# Varying a nanobody against a UpxY family antiterminator

The target is a UpxY family transcription antiterminator from *Marseilla massiliensis*.

Target sequence: MCSVDDSVTALPNEESGERRQWFVLCDMKPVHAKLPAYKLLAMRGIVCFTPMHERVFTQGGKRRRELVPVVQDLLFARSTLSVLSPIIEATPTLRYRFVRNYHNRHMTVPDEEMERFMRAVNTADSPRYYRPDEITPAMLGRTVRIVGGPLDGYEGRLLKLRGTRTRRLLVELPNLLSVGVDVSPEYVEVV

Starting nanobody, numbered sequentially along the chain: QVQLQESGGGLVQAGGSLRLSCAASGNTSDIDIMGWYRQAPGKEREFVAGIAGDDTDLADSVKGRFTISRDNAKNTVYLQMNSLKPEDTAVYYCAAGGLHAQYQYWGQGTQVTVSS

Structure prediction before any mutation:
Amino acid sequence: MCSVDDSVTALPNEESGERRQWFVLCDMKPVHAKLPAYKLLAMRGIVCFTPMHERVFTQGGKRRRELVPVVQDLLFARSTLSVLSPIIEATPTLRYRFVRNYHNRHMTVPDEEMERFMRAVNTADSPRYYRPDEITPAMLGRTVRIVGGPLDGYEGRLLKLRGTRTRRLLVELPNLLSVGVDVSPEYVEVV
Amino acid sequence: QVQLQESGGGLVQAGGSLRLSCAASGNTSDIDIMGWYRQAPGKEREFVAGIAGDDTDLADSVKGRFTISRDNAKNTVYLQMNSLKPEDTAVYYCAAGGLHAQYQYWGQGTQVTVSS
């Protein structure tokens, strides 16, 4: 997931240090290591996001429940380069992710796409997550628009589910992660 | 809906110790993180220490000298400051917020002055 690419292309300087963007980061720590990056960034006042799920495990003979990242090494932070870079430089296990073949171009997510993704994740009761390589054309159904409910205005493909009474909308961060969210059929409009 | 009240600031000689307290009141159910920031005259506010659950973090400039701890029963976070230096002189602010949101709530600050 932490890609490296040593191709070089000169890019416009509009990416100074002052524009707030959603940067894609890689947290290289093991899942059980002390102080995961999402906590570190939050404690330092950086707006960050990573999809979380509950995990049940046994510790000391007792069952415990905790929230852990769905994708261990994936983390999003909304900040400027001037604020975020010193923190990353001081944190050996935390890295920016770069656009493939453009090693001087930080990977970012447009605000609108990130906000749509986060809302879908936070609204879902039983979200299902998919890496890009886990989605095949055979899994994809009709393109729809959601009219009504908490996901009003969303557009995307439905997932084809085996033996299904469930409608599941796929909401994507392209090339990074997708979430499948259950939607009521009465809100679904085929486009 | 969350109020934060700092206490424990004051004047202390270099090498001395102080313990700051931050009591949270109101609807604290959305608070996942608490922390301390400080601002010296003419400087930007800077991170000092944070706590989230059992995890803590400290700025490099205070590691080994400061510790942060929490009393969940009292909704109070403490900053133990040892081996104080004149450069620690600042107004210390308590802050609180959620893991996916910036610190939403701030105290009014408590002055710490370290004389040589």
């Amino acid at each position: 997931m932490c890609s490296v690419d040593d191709s070089v292309t000169a890019l416009p300087n509009e990416e100074s240090g002052e524009r707030r963007q959603w940067f894609v980061l890689c947290d290289m720590k093991p899942v059980h290591a002390k102080l995961p990056a999402y906590k570190l960034l939050a404690m330092r006042g950086i707006v960050c996001f990573t999809p979380m799920h509950e995990r049940v495990f046994t510790q000391g003979g007792k069952r415990r429940r905790e929230l852990v990242p769905v994708v261990q090494d994936l983390l999003f932070a909304r900040s400027t380069l001037s604020v975020l870079s010193p923190i990353i430089e001081a944190t050996p296990t935390l890295r920016y992710r770069f656009v493939r073949n453009y090693h001087n171009r930080h990977m970012t997510v447009p605000d609108e796409e990130m906000e749509r993704f986060m809302r879908a994740v936070n609204t879902a009761d039983s979200p299902r997550y998919y890496r890009p390589d886990e989605i095949t054309p055979a899994m994809l159904g009709r393109t729809v628009r959601i009219v009504g409910g908490p996901l009003d205005g969303y557009e995307g493909r439905l997932l084809k589910l085996r033996g299904t009474r469930t409608r599941r909308l796929l909401v994507e961060l392209p090339n990074l992660l997708s979430v499948g969210v259950d939607v009521s059929p009465e809100y679904v409009e085929v486009v | 809906q969350v109020q934060l009240q700092e206490s424990g600031g004051g004047l202390v000689q270099a090498g001395g110790s102080l313990r700051l307290s931050c009591a949270a009141s109101g609807n604290t159910s959305d608070i996942d993180i608490m922390g301390w920031y400080r601002q010296a005259p003419g400087k930007e506010r800077e991170f000092v220490a944070g706590i989230a659950g059992d995890d803590t973090d400290l700025a490099d400039s205070v590691k080994g000298r400061f510790t942060i701890s929490r009393d969940n029963a009292k909704n109070t976070v403490y900053l133990q400051m040892n081996s104080l230096k004149p450069e620690d002189t600042a107004v210390y602010y308590c802050a609180a917020g959620g893991l996916h949101a910036q610190y939403q709530y701030w105290g009014q600050g408590t002055q710490v002055t370290v004389s040589s």

Every complex here is modeled, and every binding outcome is predicted rather than measured.

## CDR3 and CDR2 along the target's helix

Once Leu99 to Ile and Gln102 to Gly are adopted in CDR3, the binder is predicted to bind more tightly. Ile99 keeps leucine's contacts with the target's Tyr38 and Lys39 and adds Ala42. Gly102 gives up glutamine's hydrogen bond to the backbone of target Gly45 and only grazes Val47. The binder also loses Ile33's contact with Met43 and Tyr37's hydrogen bond to Gly45. A better fit on the helix may outweigh these losses, but neither mutation can be credited alone. This variant becomes the current lead.

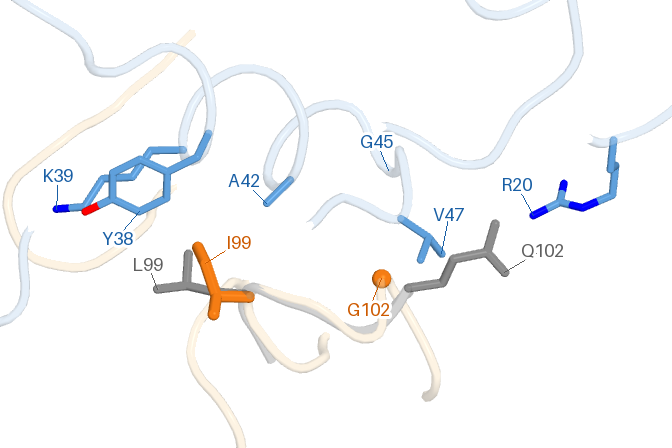
Leu99 to Ile and Gln102 to Gly near target Tyr38, Lys39, Ala42, Gly45 and Val47, with old side chains gray, new ones orange and target residues blue. Each close-up shows one of several predicted models, with close polar atoms joined by dashes; the text counts only contacts that most of the models share.

With Gly50 to Asn in CDR2 and Ile99 to Leu in CDR3, predicted affinity falls sharply, and no reliable complex emerges. The starting design accommodates Leu99, so suspicion falls on Asn50, which may crowd a spot where glycine just brushes target Met43. The lead stays.

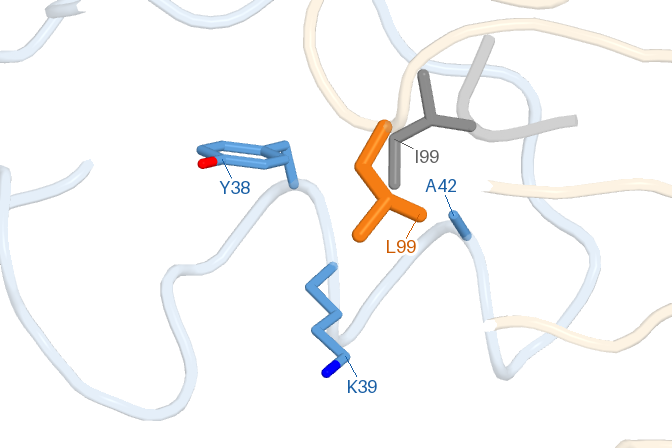
Ile99 to Leu, with target Tyr38, Lys39 and Ala42.

Carrying Thr56 to Val in CDR2, the binder is expected to attach about as firmly as the lead. Both side chains only skim the target's Leu35 and Met43, so trading a hydroxyl for a methyl probably matters little. Thr56 is kept.

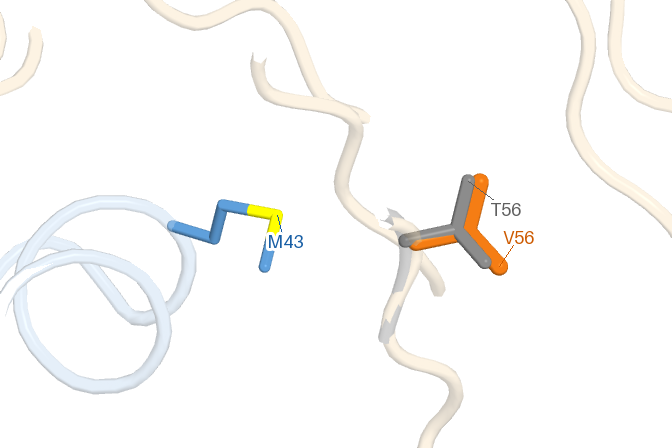
Thr56 to Val beside target Met43.

The sequence containing Ile51 to Pro and Asp55 to Tyr in CDR2, plus Ala101 to Ile in CDR3, is predicted to bind far more loosely, with no dependable placement on the target. Tyrosine cannot replace Asp55's salt bridge to target Lys39, and proline may distort the backbone. Ile51 and Ala101 have only glancing contacts to lose. The causes cannot be separated, and the variant is dropped.

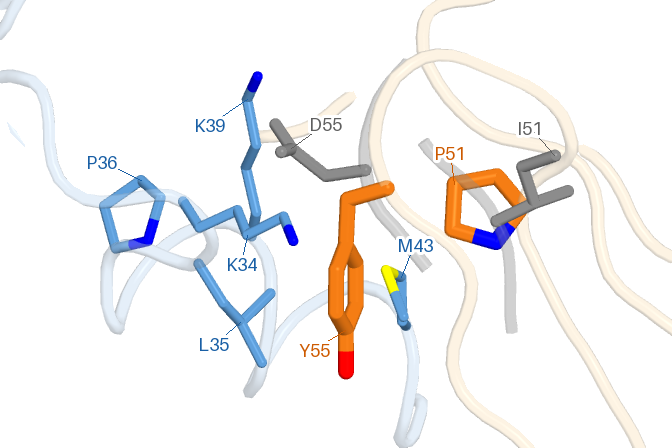
Asp55 to Tyr and Ile51 to Pro, with target Lys34, Leu35, Pro36, Lys39 and Met43.

The CDR2 variant Asp57 to Ile, set against the current lead, is a roughly equivalent binder in the model. Aspartate touches target Met43 and forms a salt bridge with Arg44. Isoleucine forfeits that bridge but rests against Leu40, Met43 and Arg44, while binder Leu58 loses its backbone hydrogen bond to Arg44. Added nonpolar contact seems to offset the lost polar interactions. The lead is unchanged.

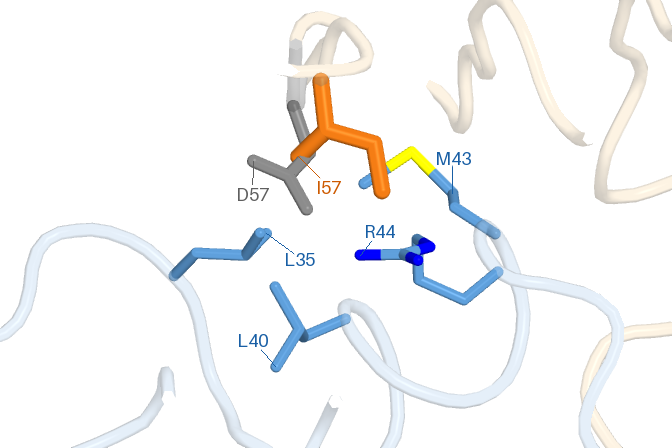
Asp57 to Ile among target Leu35, Leu40, Met43 and Arg44.

For Ile33 to Val in CDR1, Asp57 to Glu in CDR2 and Ala101 to Thr in CDR3, the model predicts improved binding. Glutamate, one carbon longer than aspartate, lies against the target's Leu40, Met43 and Arg44 while keeping the salt bridge. Val33 touches Met43 as well as Ala42, and Thr101, like alanine, hardly meets Val47. The binder loses Ala52's contact with Lys39 and Leu58's backbone bond to Arg44. Combining charge and packing at 57 is a plausible explanation, though it is not isolated. All three mutations enter the current lead.

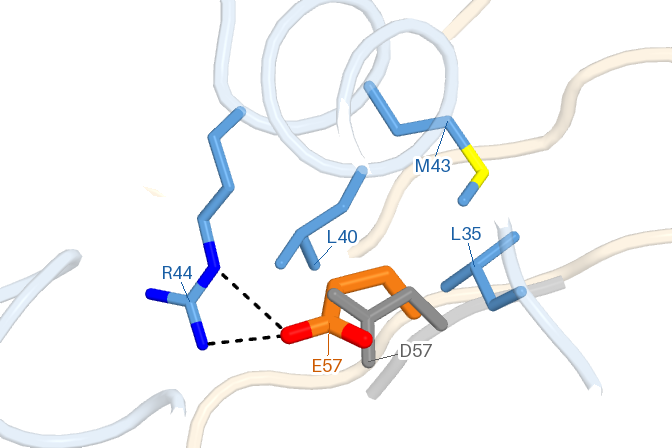
Asp57 to Glu among target Leu35, Leu40, Met43 and Arg44.

## CDR3 and the target segment from Gly45 to Met52

Once His100 to Phe is adopted, the binder is predicted to hold the target more tightly. Histidine hydrogen-bonds to the backbone of target Cys48 and touches Phe49 and Met52. Phenylalanine loses that bond but spreads across Tyr38, Cys48, Phe49, Thr50 and Met52. This largely nonpolar patch appears to suit a broad hydrophobic ring. The mutation acts alone, so the gain is its own, and Phe100 joins the current lead.

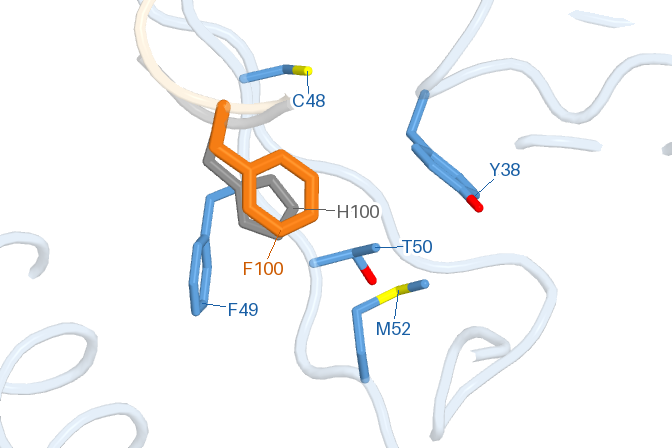
His100 to Phe, with target Tyr38, Cys48, Phe49, Thr50 and Met52.

With Thr56 to Ile, Phe100 to Ile and Tyr103 to His, affinity is expected to drop steeply. Ile100 retains only the contact with target Met52. Tyr103 lies against Met43 and Gly45 and hydrogen-bonds to the Met43 backbone, whereas His103 makes no lasting contact. Position 56 remains peripheral. The binder shifts, gaining contacts through Tyr37 and Ala52 but losing some through Asp55 and Glu57. Removing both aromatic anchors probably explains the decline, and the lead stands.

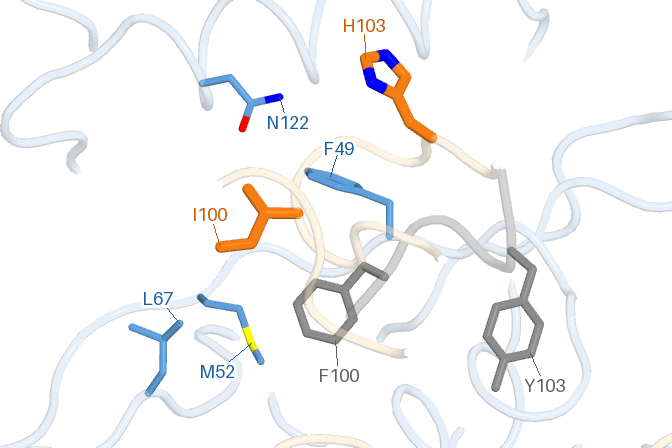
Phe100 to Ile and Tyr103 to His, with the old binder laid onto the new pose, near target Phe49, Met52, Leu67 and Asn122.

Carrying Phe100 to Asn and Thr101 to Ala, the binder is predicted to attach much less firmly. Small, polar asparagine touches only target Cys48, leaving the rest of the patch uncovered. Position 101 is marginal with either side chain, so Asn100 is the likelier cause. Neither mutation is kept.

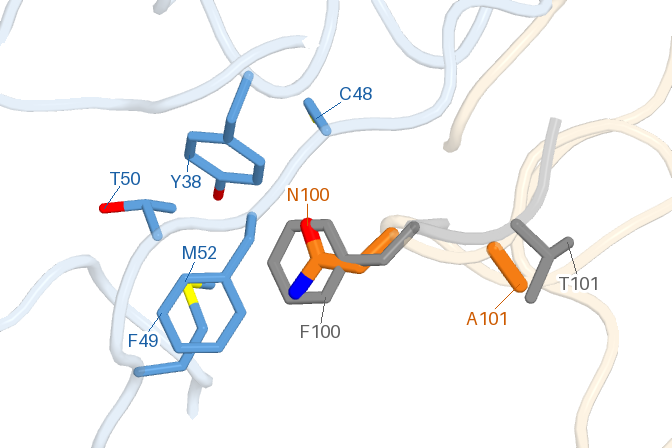
Phe100 to Asn and Thr101 to Ala, with target Tyr38, Cys48, Phe49, Thr50 and Met52.

The sequence containing Phe100 to Leu binds more loosely in the model. Leucine touches the target's Cys48 and Met52 and gains a hydrogen bond between its backbone and that of Cys48. However, it misses Tyr38, Phe49 and Thr50, and binder Ile99 loses Ala42. Hydrophobicity alone apparently cannot replace the ring, so Phe100 stays.

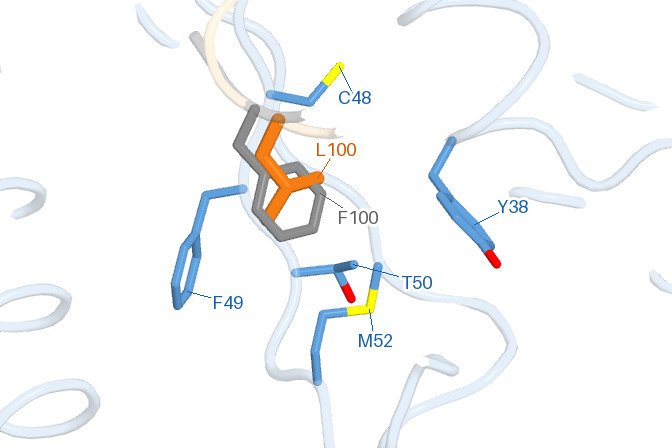
Phe100 to Leu, with target Tyr38, Cys48, Phe49, Thr50 and Met52.

## The CDR2 edge and the CDR3 loop

The CDR2 variant Leu58 to Lys is predicted to be about equivalent to the current lead. Either residue makes only passing contact with target Arg44, so the new positive charge probably has little to interact with. Leu58 is retained.

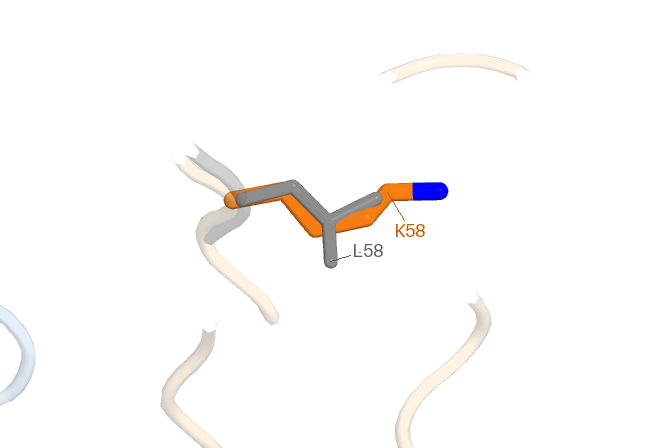
Leu58 to Lys, with no target residue close enough to be drawn.

For Phe100 to Val, the model predicts severely impaired binding. Valine merely grazes the target's Val47, Cys48, Phe49 and Met118, and seems too short to cover the ring's patch. Binder Asp55 gains packing against Lys39, and Ile99 a backbone hydrogen bond with Cys48, but these do not compensate. The variant is set aside.

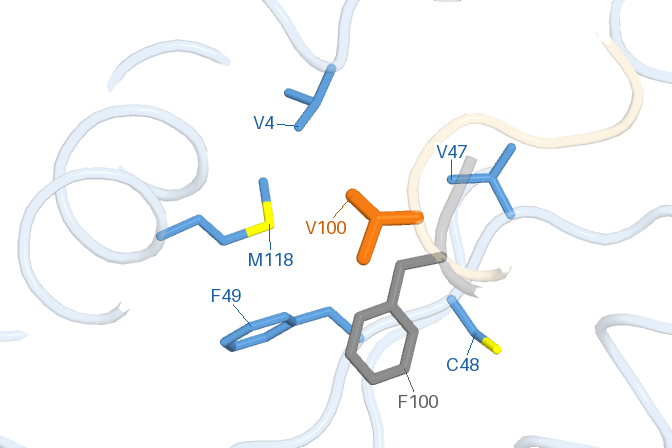
Phe100 to Val, with the old binder laid onto the new pose, near target Val4, Val47, Cys48, Phe49 and Met118.

Once Phe100 to Ile is introduced alone, the binder is expected to bind far more loosely. Of the ring's target partners, only Phe49 remains. This mutation could therefore account for the earlier triple variant's decline without help from His103. Isoleucine and valine both fare worse than leucine, suggesting that branching next to the backbone fits poorly here. The lead holds.

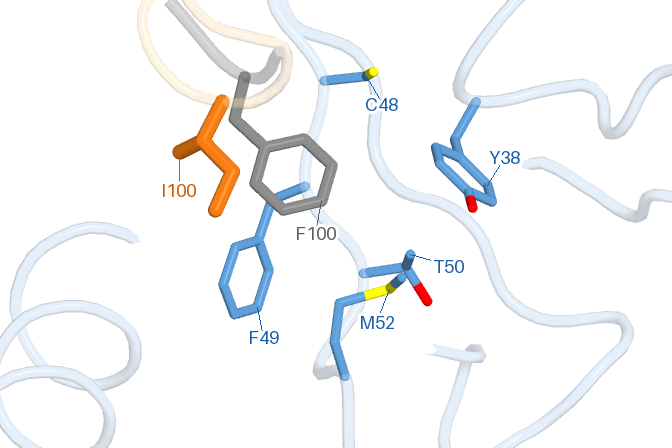
Phe100 to Ile, with target Tyr38, Cys48, Phe49, Thr50 and Met52.

With Gly102 to Leu, predicted affinity decreases greatly. Glycine lightly skirts the target's Gly45, Ile46 and Val47, while leucine presses against Val47. Binder Leu58 regains its backbone bond to Arg44, and Asp55 loses Met43. These contacts do not explain so large a loss; the loop may need glycine's small size or flexibility. Gly102 stays.

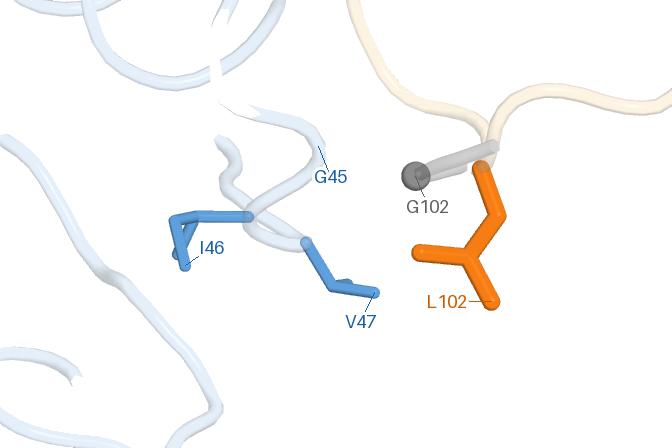
Gly102 to Leu beside target Gly45, Ile46 and Val47.

Carrying Leu58 to Asp, the binder is predicted to attach about as firmly as before. Aspartate, like leucine, scarcely reaches target Arg44 and forms no salt bridge. Nonpolar, positive and negative side chains thus all seem tolerated here. The lead is unchanged.

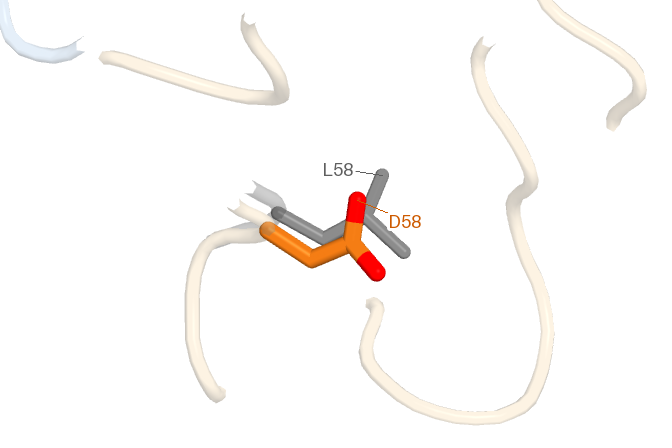
Leu58 to Asp, with no target residue near enough to be shown.

The sequence containing Asp55 to Pro, Ile99 to Leu and Phe100 to Gly is predicted to bind more loosely. Pro55 touches the target's Leu35 and Lys39 but loses Met43 and the salt bridge. Leu99 keeps Tyr38 but loses Ala42. Gly100 replaces all the ring's packing with a backbone hydrogen bond to Cys48. The decline is milder than with valine or isoleucine at 100, so side-chain size is probably not the whole story, though the accompanying mutations blur the comparison. The variant is not kept.

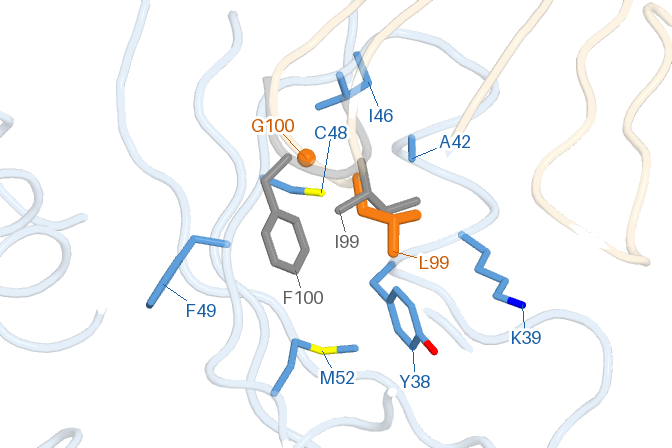
Phe100 to Gly and Ile99 to Leu, with target Tyr38, Lys39, Ala42, Ile46, Cys48, Phe49 and Met52.

## The whole interface

The best design is the lead established by His100 to Phe, which also carries Val33, Glu57, Ile99, Thr101 and Gly102. Its interface is modeled with confidence, and it is predicted to bind far better than the starting nanobody.

Final sequence: QVQLQESGGGLVQAGGSLRLSCAASGNTSDIDVMGWYRQAPGKEREFVAGIAGDDTELADSVKGRFTISRDNAKNTVYLQMNSLKPEDTAVYYCAAGGIFTGYQYWGQGTQVTVSS

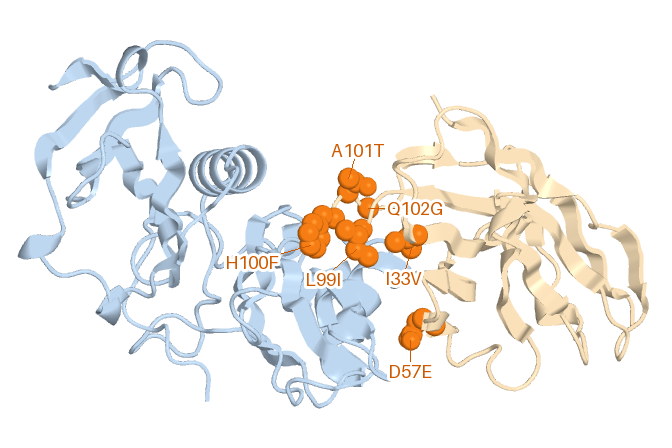
The final complex, with the target pale blue, the binder pale orange and side chains that differ from the start as orange spheres.

The predictions most clearly favor a broad hydrophobic ring at binder position 100, covering the target's Tyr38, Cys48, Phe49, Thr50 and Met52. They also favor glycine over leucine at 102.

Along the target's helix, the favored design places nonpolar Val33 and Ile99 against Ala42, with Ala52 and aromatic Phe47 and Tyr103 around Met43. Tyr103 and Tyr37 hydrogen-bond to the target's backbone, and acidic Asp55 and Glu57 pair with its Lys39 and Arg44. Most of these roles are inferred from contacts rather than isolated mutations, and at 57 nonpolar packing can apparently substitute for charge.

Binder positions 56 and 58 appear to offer little. The predictions argue against aliphatic or small polar residues at 100, especially valine and isoleucine. They also suggest caution with Asn50, Pro51, Tyr55 and Ile101, which appear only in combinations that yield no reliable complex.